# Replacements in an antibody Fv against the head-to-tail stopper

The target, the head-to-tail stopper: MTASRYRKKPVEVDAEQWDGTAEGAASIIEWMLSHGVTARYRCANGLSCPGTVEGHTLSIETLEGTMQASPGDYVIRGVQGEFYPCKPDIFATTYDPL

The starting Fv: VH: QVQLQESGPGLVKPSETLSLTCTVSGFSVRNNFWHWVRQAPGKGLEWLGVILEEILTNYNTPFTSRLTISVDTSKNQFSLKLSSVTAADTAVYYCARSLLRVFDHWGQGTLVTVSS VL: EIVLTQSPDFQSVTPKEKVTITCRASQSVKNKLHWYQQKPDQSPKLLIKHVSESVSGIPSRFSGSGSGTDFTLTINSLEAEDAATYYCQQFNVFSSTFGQGTKLEIK

Here is the predicted structure of the unmutated complex.
Amino acid sequence: MTASRYRKKPVEVDAEQWDGTAEGAASIIEWMLSHGVTARYRCANGLSCPGTVEGHTLSIETLEGTMQASPGDYVIRGVQGEFYPCKPDIFATTYDPL
Amino acid sequence: QVQLQESGPGLVKPSETLSLTCTVSGFSVRNNFWHWVRQAPGKGLEWLGVILEEILTNYNTPFTSRLTISVDTSKNQFSLKLSSVTAADTAVYYCARSLLRVFDHWGQGTLVTVSS
Amino acid sequence: EIVLTQSPDFQSVTPKEKVTITCRASQSVKNKLHWYQQKPDQSPKLLIKHVSESVSGIPSRFSGSGSGTDFTLTINSLEAEDAATYYCQQFNVFSSTFGQGTKLEIK
């Protein structure tokens, strides 16, 4: 059984990095809502957390189920118009700014 | 189409809690930015706060200790509670939706009078 | 907190005149500045969005201009039905403020 090698075609996507704040989540959700979908923000403690975003999550419905973004993650709008989260180190190795 | 209707008591006694409900038609309350705005008689518009996705809220600074905005998805409604009211809280209260940073739909407004 | 200051607070106007209302923000609001008209006993009505963008159903005599911190609503040929109070509004993603209002009355 032998795998073959392929080269991925280049694509351009839109993305927004989430800083883990409620304001940052509202910005991403507004963007997603303009395309007819949404995400759900959660603060694990349910309280104001000045200067910290620990435990904050943003849940995104994807074609493969619900995925969660953490503070620092990117939310990407793919070529099919789908939204999904991406870890910042993976984003940095995969995409260049235009 | 989206329609918004405020409901609640028109008279509230001082020191009690003002409680209003906005019934949303034509859209899910889960999928939008929902606001409360008020207007004291003869005065300007005052933004009170927003709720998004049932739990994500932000309140205008003077109201952070007294204001709660919440959602009831089973009734497709969102609500306002303002505690410890005084005569200064007498106003017409509007519910509103925002889309792309503008208030594109407003309720008709309901007058709440705070009086003994 | 972003404060919006309108000028004038009140103006008595004659039909057919050009009317200018200004709105000054305490810090830059970029293009997130909008204008509303409110007639007595009515809900506010969106008039101009994003500084200068027209809104369906609004007469062409209404226009907006400005950038950054200084914005203007212009009514080019006032009609009697334009007697109302006008508000500017800024809306960042998660909070909003209104100007104090400008009341126009017909002489």

The site combines a helical face, where A22, A26 and I29 lie among acidic E23 and E30, with a strand carrying R40, Y41 and R42 and adjoining loops. Numbering is sequential along each chain. All structures and binding effects here are predictions, not experimental findings.

## Heavy-chain L56R

Problem: In CDR-H2, L56 rests on target A22 and A26. How does arginine fare?

Solution: Predicted binding is weaker, with no reliable pose. A charge probably suits these alanines poorly. The starting Fv remains the reference, the best design so far.

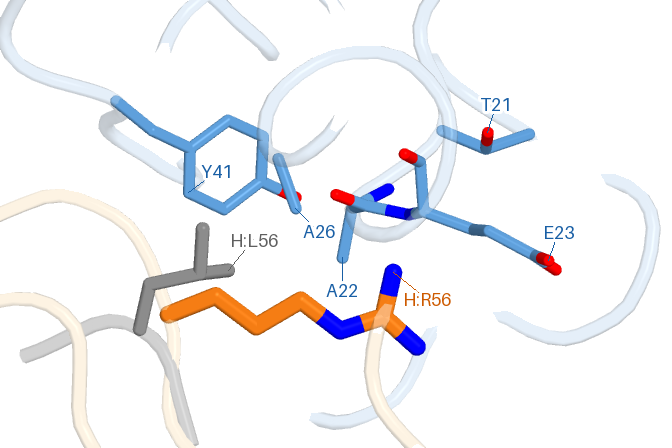
Heavy-chain L56R, overlaid on the earlier pose near target A22 and A26, with the old side chain gray, the new orange and the target blue. Each close-up shows one of several predicted models, with close polar atoms joined by dashes; the text counts only contacts that most of the models share.

## Heavy-chain E53Q

Problem: CDR-H2's E53 forms a salt bridge with target R40. What does a neutral amide do?

Solution: Predicted affinity rises, making this the reference. Q53 lies against target R40 and hydrogen-bonds to T38 and the backbone of A39 and Y41. Glutamine can both donate and accept hydrogen bonds, which likely suits this strand.

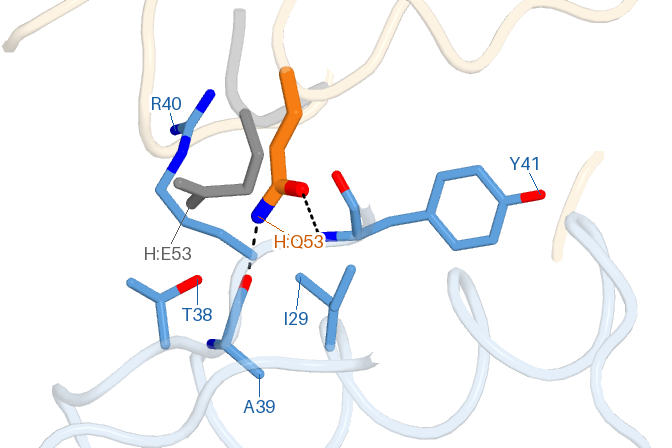
Heavy-chain E53Q beside target T38, A39, R40 and Y41.

## Heavy-chain F33Y + L56F + light-chain F94W

Problem: Heavy-chain F33 in CDR-H1 touches target A26, E30 and L33, heavy-chain L56 now meets A22 and Y41, and light-chain F94 in CDR-L3 meets A26. What if all three grow?

Solution: The variant underperforms in silico and cannot be placed confidently. Crowding is possible, but no single replacement can be blamed.

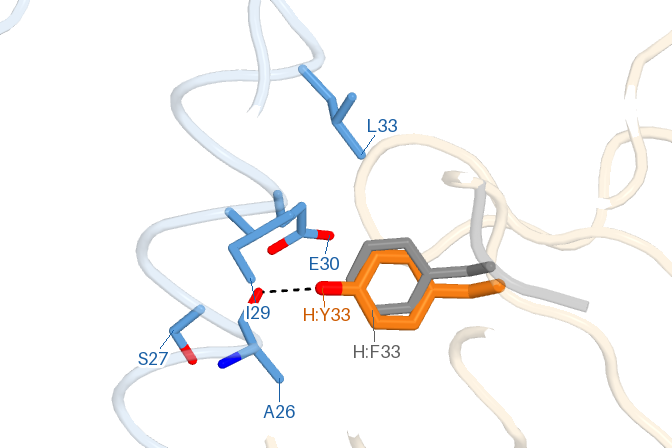
Heavy-chain F33Y near target A26, E30 and L33.

## Heavy-chain Q53E + L99M + light-chain V93F

Problem: Heavy-chain Q53 hydrogen-bonds to the strand, L99 in CDR-H3 has no stable contact, and light-chain V93 touches target A26 and S27. What follows from replacing them?

Solution: Predicted affinity falls sharply, and the pose is uncertain. Restoring glutamate probably contributes, given the earlier comparison, though the other replacements may matter too.

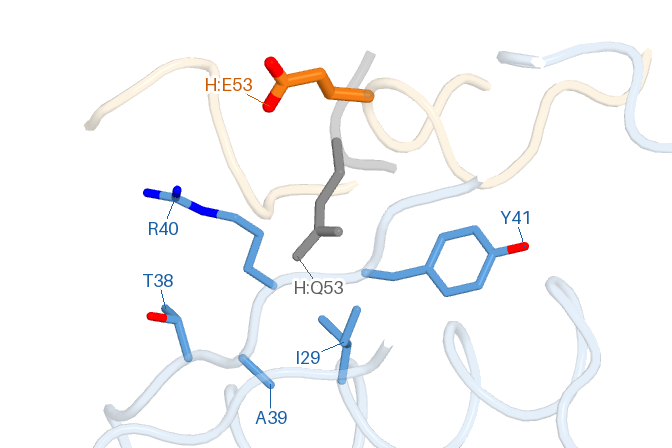
Heavy-chain Q53E beside target T38 and R40.

## Light-chain F94L

Problem: The F94 ring sits against target A26. How does leucine compare?

Solution: The calculation disfavors it. Without a dependable pose, contacts cannot explain why.

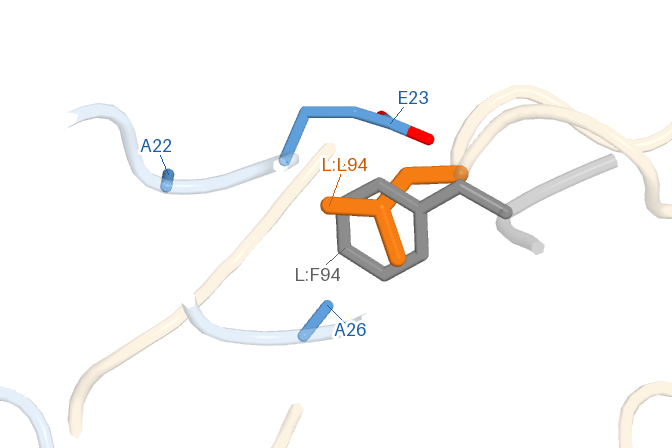
Light-chain F94L near target A22, E23 and A26.

## Heavy-chain L52F + Q53L

Problem: L52 contacts target A26 and I29, while its neighbor Q53 bonds to the strand. What does a more hydrophobic pair do?

Solution: It is predicted to weaken binding, and no clear pose emerges. Leucine's side chain cannot make glutamine's hydrogen bonds, a plausible part of the cost.

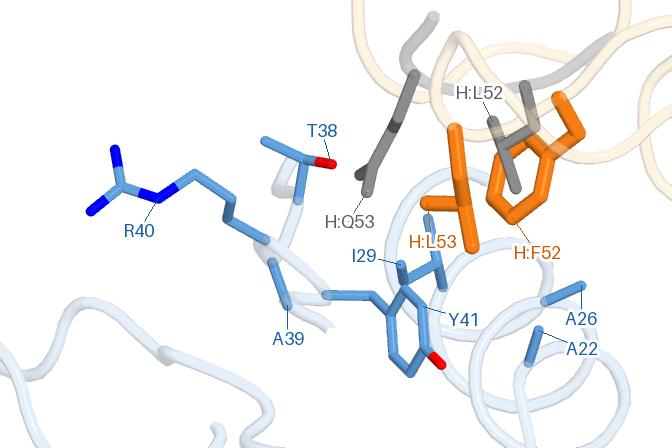
Heavy-chain L52F + Q53L near target I29, T38 and R40.

## Heavy-chain L56F + R101I

Problem: L56 touches target A22 and Y41. CDR-H3's R101 holds target E30 through packing, a salt bridge and a backbone hydrogen bond. How do phenylalanine and isoleucine fare?

Solution: Predicted binding is far weaker, with no trustworthy placement. Losing the charge pair may contribute, as may the bulkier ring.

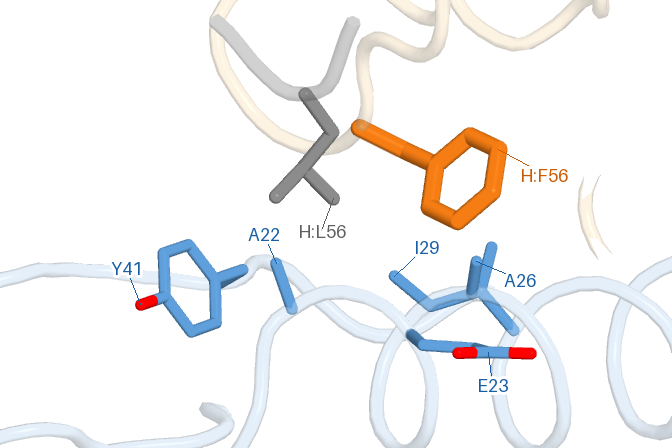
Heavy-chain L56F, overlaid on the earlier pose near target A22 and Y41.

## Heavy-chain I55E + F103I + light-chain F94L

Problem: Heavy-chain I55 in CDR-H2 touches target Y41, heavy-chain F103 in CDR-H3 lacks a steady contact, and light-chain F94 meets target A26. What happens when they change together?

Solution: The variant outperforms the reference in silico and succeeds it. Heavy-chain E55 lies against target R42, perhaps helped by opposite charge. Light-chain L94 contacts target A22 and E23, with a backbone hydrogen bond to E23. Heavy-chain L56 adds target A25 and A26, while contacts with target L33 and S34 and the bond to Y41 disappear. Since F94L alone is disfavored, its effect either depends on context or is outweighed here.

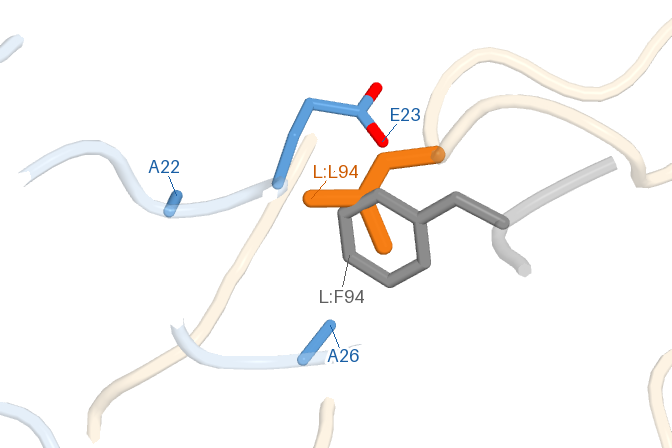
Light-chain F94L beside target A22, E23 and A26.

## Heavy-chain L56I

Problem: L56 now nestles among target A22, A25, A26 and Y41. What does its isomer do?

Solution: Predicted affinity falls. I56 keeps these contacts except target A22, and heavy-chain F33 loses target E30. Branching nearer the backbone probably fits less well.

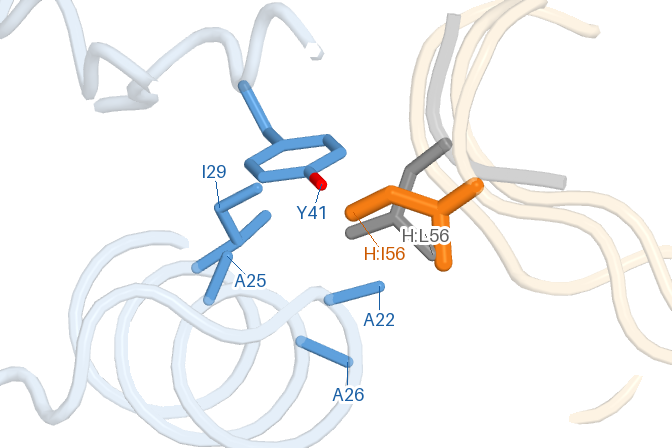
Heavy-chain L56I among target A22, A25, A26 and Y41.

## Heavy-chain V102A

Problem: CDR-H3's V102 makes no lasting target contact. Does trimming it matter?

Solution: The calculation strongly disfavors it. A102 is likewise out of contact. Heavy-chain L100 and R101 gain contacts with target E30, and heavy-chain L56 loses target A25. These shifts hardly explain the drop; valine may support the loop's shape.

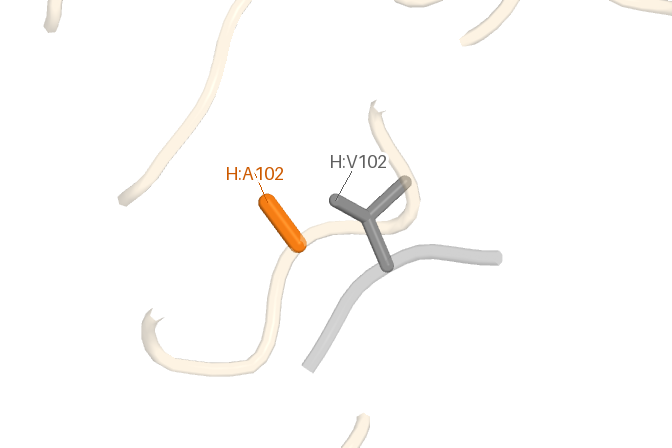
Heavy-chain V102A, with no target residue near enough to draw.

## Heavy-chain N31D + L56I

Problem: CDR-H1's N31 grazes target L33, and heavy-chain L56 covers the target's alanines and Y41. How does this pairing fare?

Solution: It underperforms in silico. D31 still only grazes target L33, and I56 again misses target A22, although heavy-chain R101 gains a salt bridge with target E23. Isoleucine is the likely liability, given its result alone.

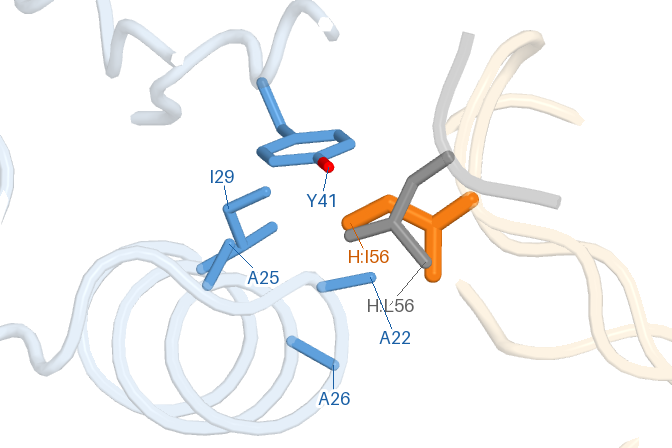
Heavy-chain L56I near target A22, A26 and Y41.

## Heavy-chain R30E + light-chain F91L

Problem: Heavy-chain R30 in CDR-H1 sits near target R40, another positive charge. Light-chain F91 has no stable target contact. What do these replacements bring?

Solution: Predicted binding is stronger, and both enter the reference. Heavy-chain E30 takes over from heavy-chain E54 in a salt bridge with target R40. Heavy-chain E55 gains target L47 and a hydrogen bond to the C43 backbone, while light-chain L94 loses target A22. Turning repulsion into attraction is the likely reason, though F91L's share is unknown.

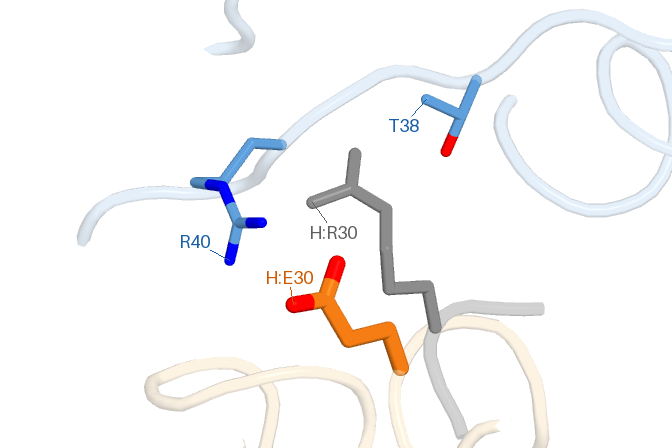
Heavy-chain R30E beside target T38 and R40.

## Heavy-chain E55M + L100V + light-chain L94G

Problem: Heavy-chain E55 engages target R42, C43 and L47, heavy-chain L100 brushes target E30, and light-chain L94 holds target E23 and A26. What if all three change?

Solution: Predicted affinity falls steeply. M55 touches target Y41, R42, C43 and G46 but lacks the hydrogen bond, while V100 and G94 scarcely reach the target. Heavy-chain R101 also loses its salt bridge with target E23. Lost polar bonds and helix packing probably outweigh methionine's contacts.

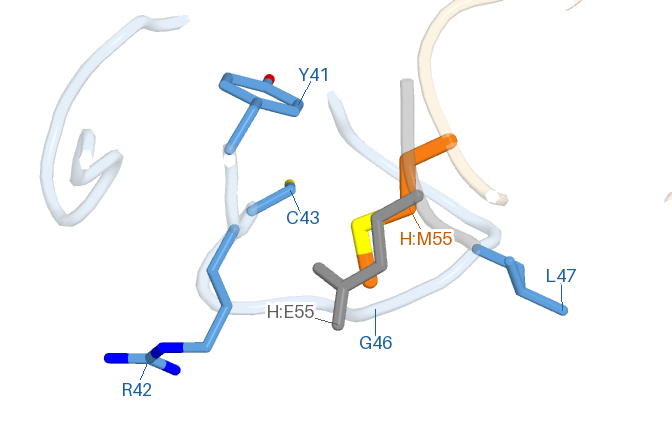
Heavy-chain E55M near target R42, C43 and L47.

## Heavy-chain L52V + E55Y + R101W

Problem: L52 touches target I29, E55 engages target R42, C43 and L47, and R101 pairs with target E23 and E30. How do valine and two aromatics compare?

Solution: The variant underperforms by a wide margin in silico. V52 hardly reaches target I29, Y55 meets target Y41 and R42 without bonding to C43, and W101 contacts target E30 but forms no salt bridges. Poorer charge matching and looser packing may both contribute.

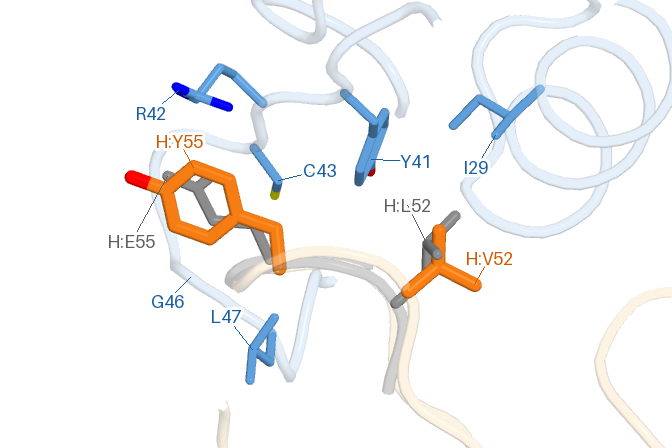
Heavy-chain L52V + E55Y near target I29, Y41 and R42.

## Heavy-chain E54R

Problem: CDR-H2's E54 now only skims target R40 and L47. What does reversing its charge do?

Solution: The reversal is predicted to weaken binding. R54 sits close to target R40, suggesting repulsion.

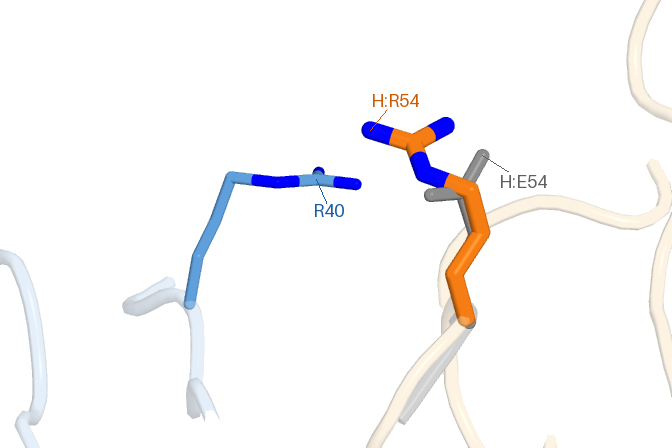
Heavy-chain E54R beside target R40.

## Heavy-chain R101M + light-chain L94I

Problem: Heavy-chain R101 bridges target E23 and E30, while light-chain L94 bonds to target E23 and touches A26. How do methionine and isoleucine fare?

Solution: Predicted binding is weaker. M101 makes only a backbone hydrogen bond to target E30, and I94 merely rests against target E23. The missing salt bridges are a plausible cause, though neither replacement is tested alone.

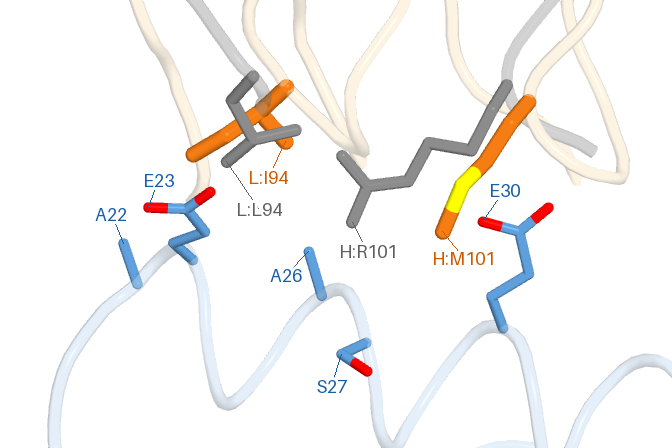
Heavy-chain R101M + light-chain L94I near target E23, A26 and E30.

## The resulting design

The best design carries heavy-chain R30E + E53Q + I55E + F103I and light-chain F91L + F94L: VH: QVQLQESGPGLVKPSETLSLTCTVSGFSVENNFWHWVRQAPGKGLEWLGVILQEELTNYNTPFTSRLTISVDTSKNQFSLKLSSVTAADTAVYYCARSLLRVIDHWGQGTLVTVSS VL: EIVLTQSPDFQSVTPKEKVTITCRASQSVKNKLHWYQQKPDQSPKLLIKHVSESVSGIPSRFSGSGSGTDFTLTINSLEAEDAATYYCQQLNVLSSTFGQGTKLEIK

It far outperforms the starting Fv in silico, and its modelled interface is moderately confident.

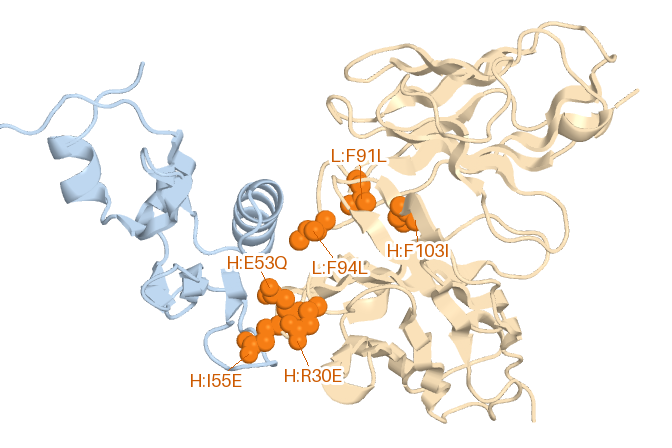
The final complex, with the target pale blue, the binder pale orange and replaced side chains as orange spheres.

## What this target wants

Along the basic strand and adjoining loop, the predictions favor heavy-chain glutamates at 30, 54 and 55, with glutamine at 53 to bond to the target backbone. Over the helix, they favor hydrophobic packing from heavy-chain F33, L52 and L56 and, in the final context, light-chain L94. Heavy-chain R101 supplies the positive partner for target E23 and E30. Several of these preferences rest on combined replacements.

The single replacements that the predictions disfavor show most clearly what to avoid in the heavy chain: arginine at 54 or 56, isoleucine at 56, and alanine at 102, even though that position has no steady contact with the target.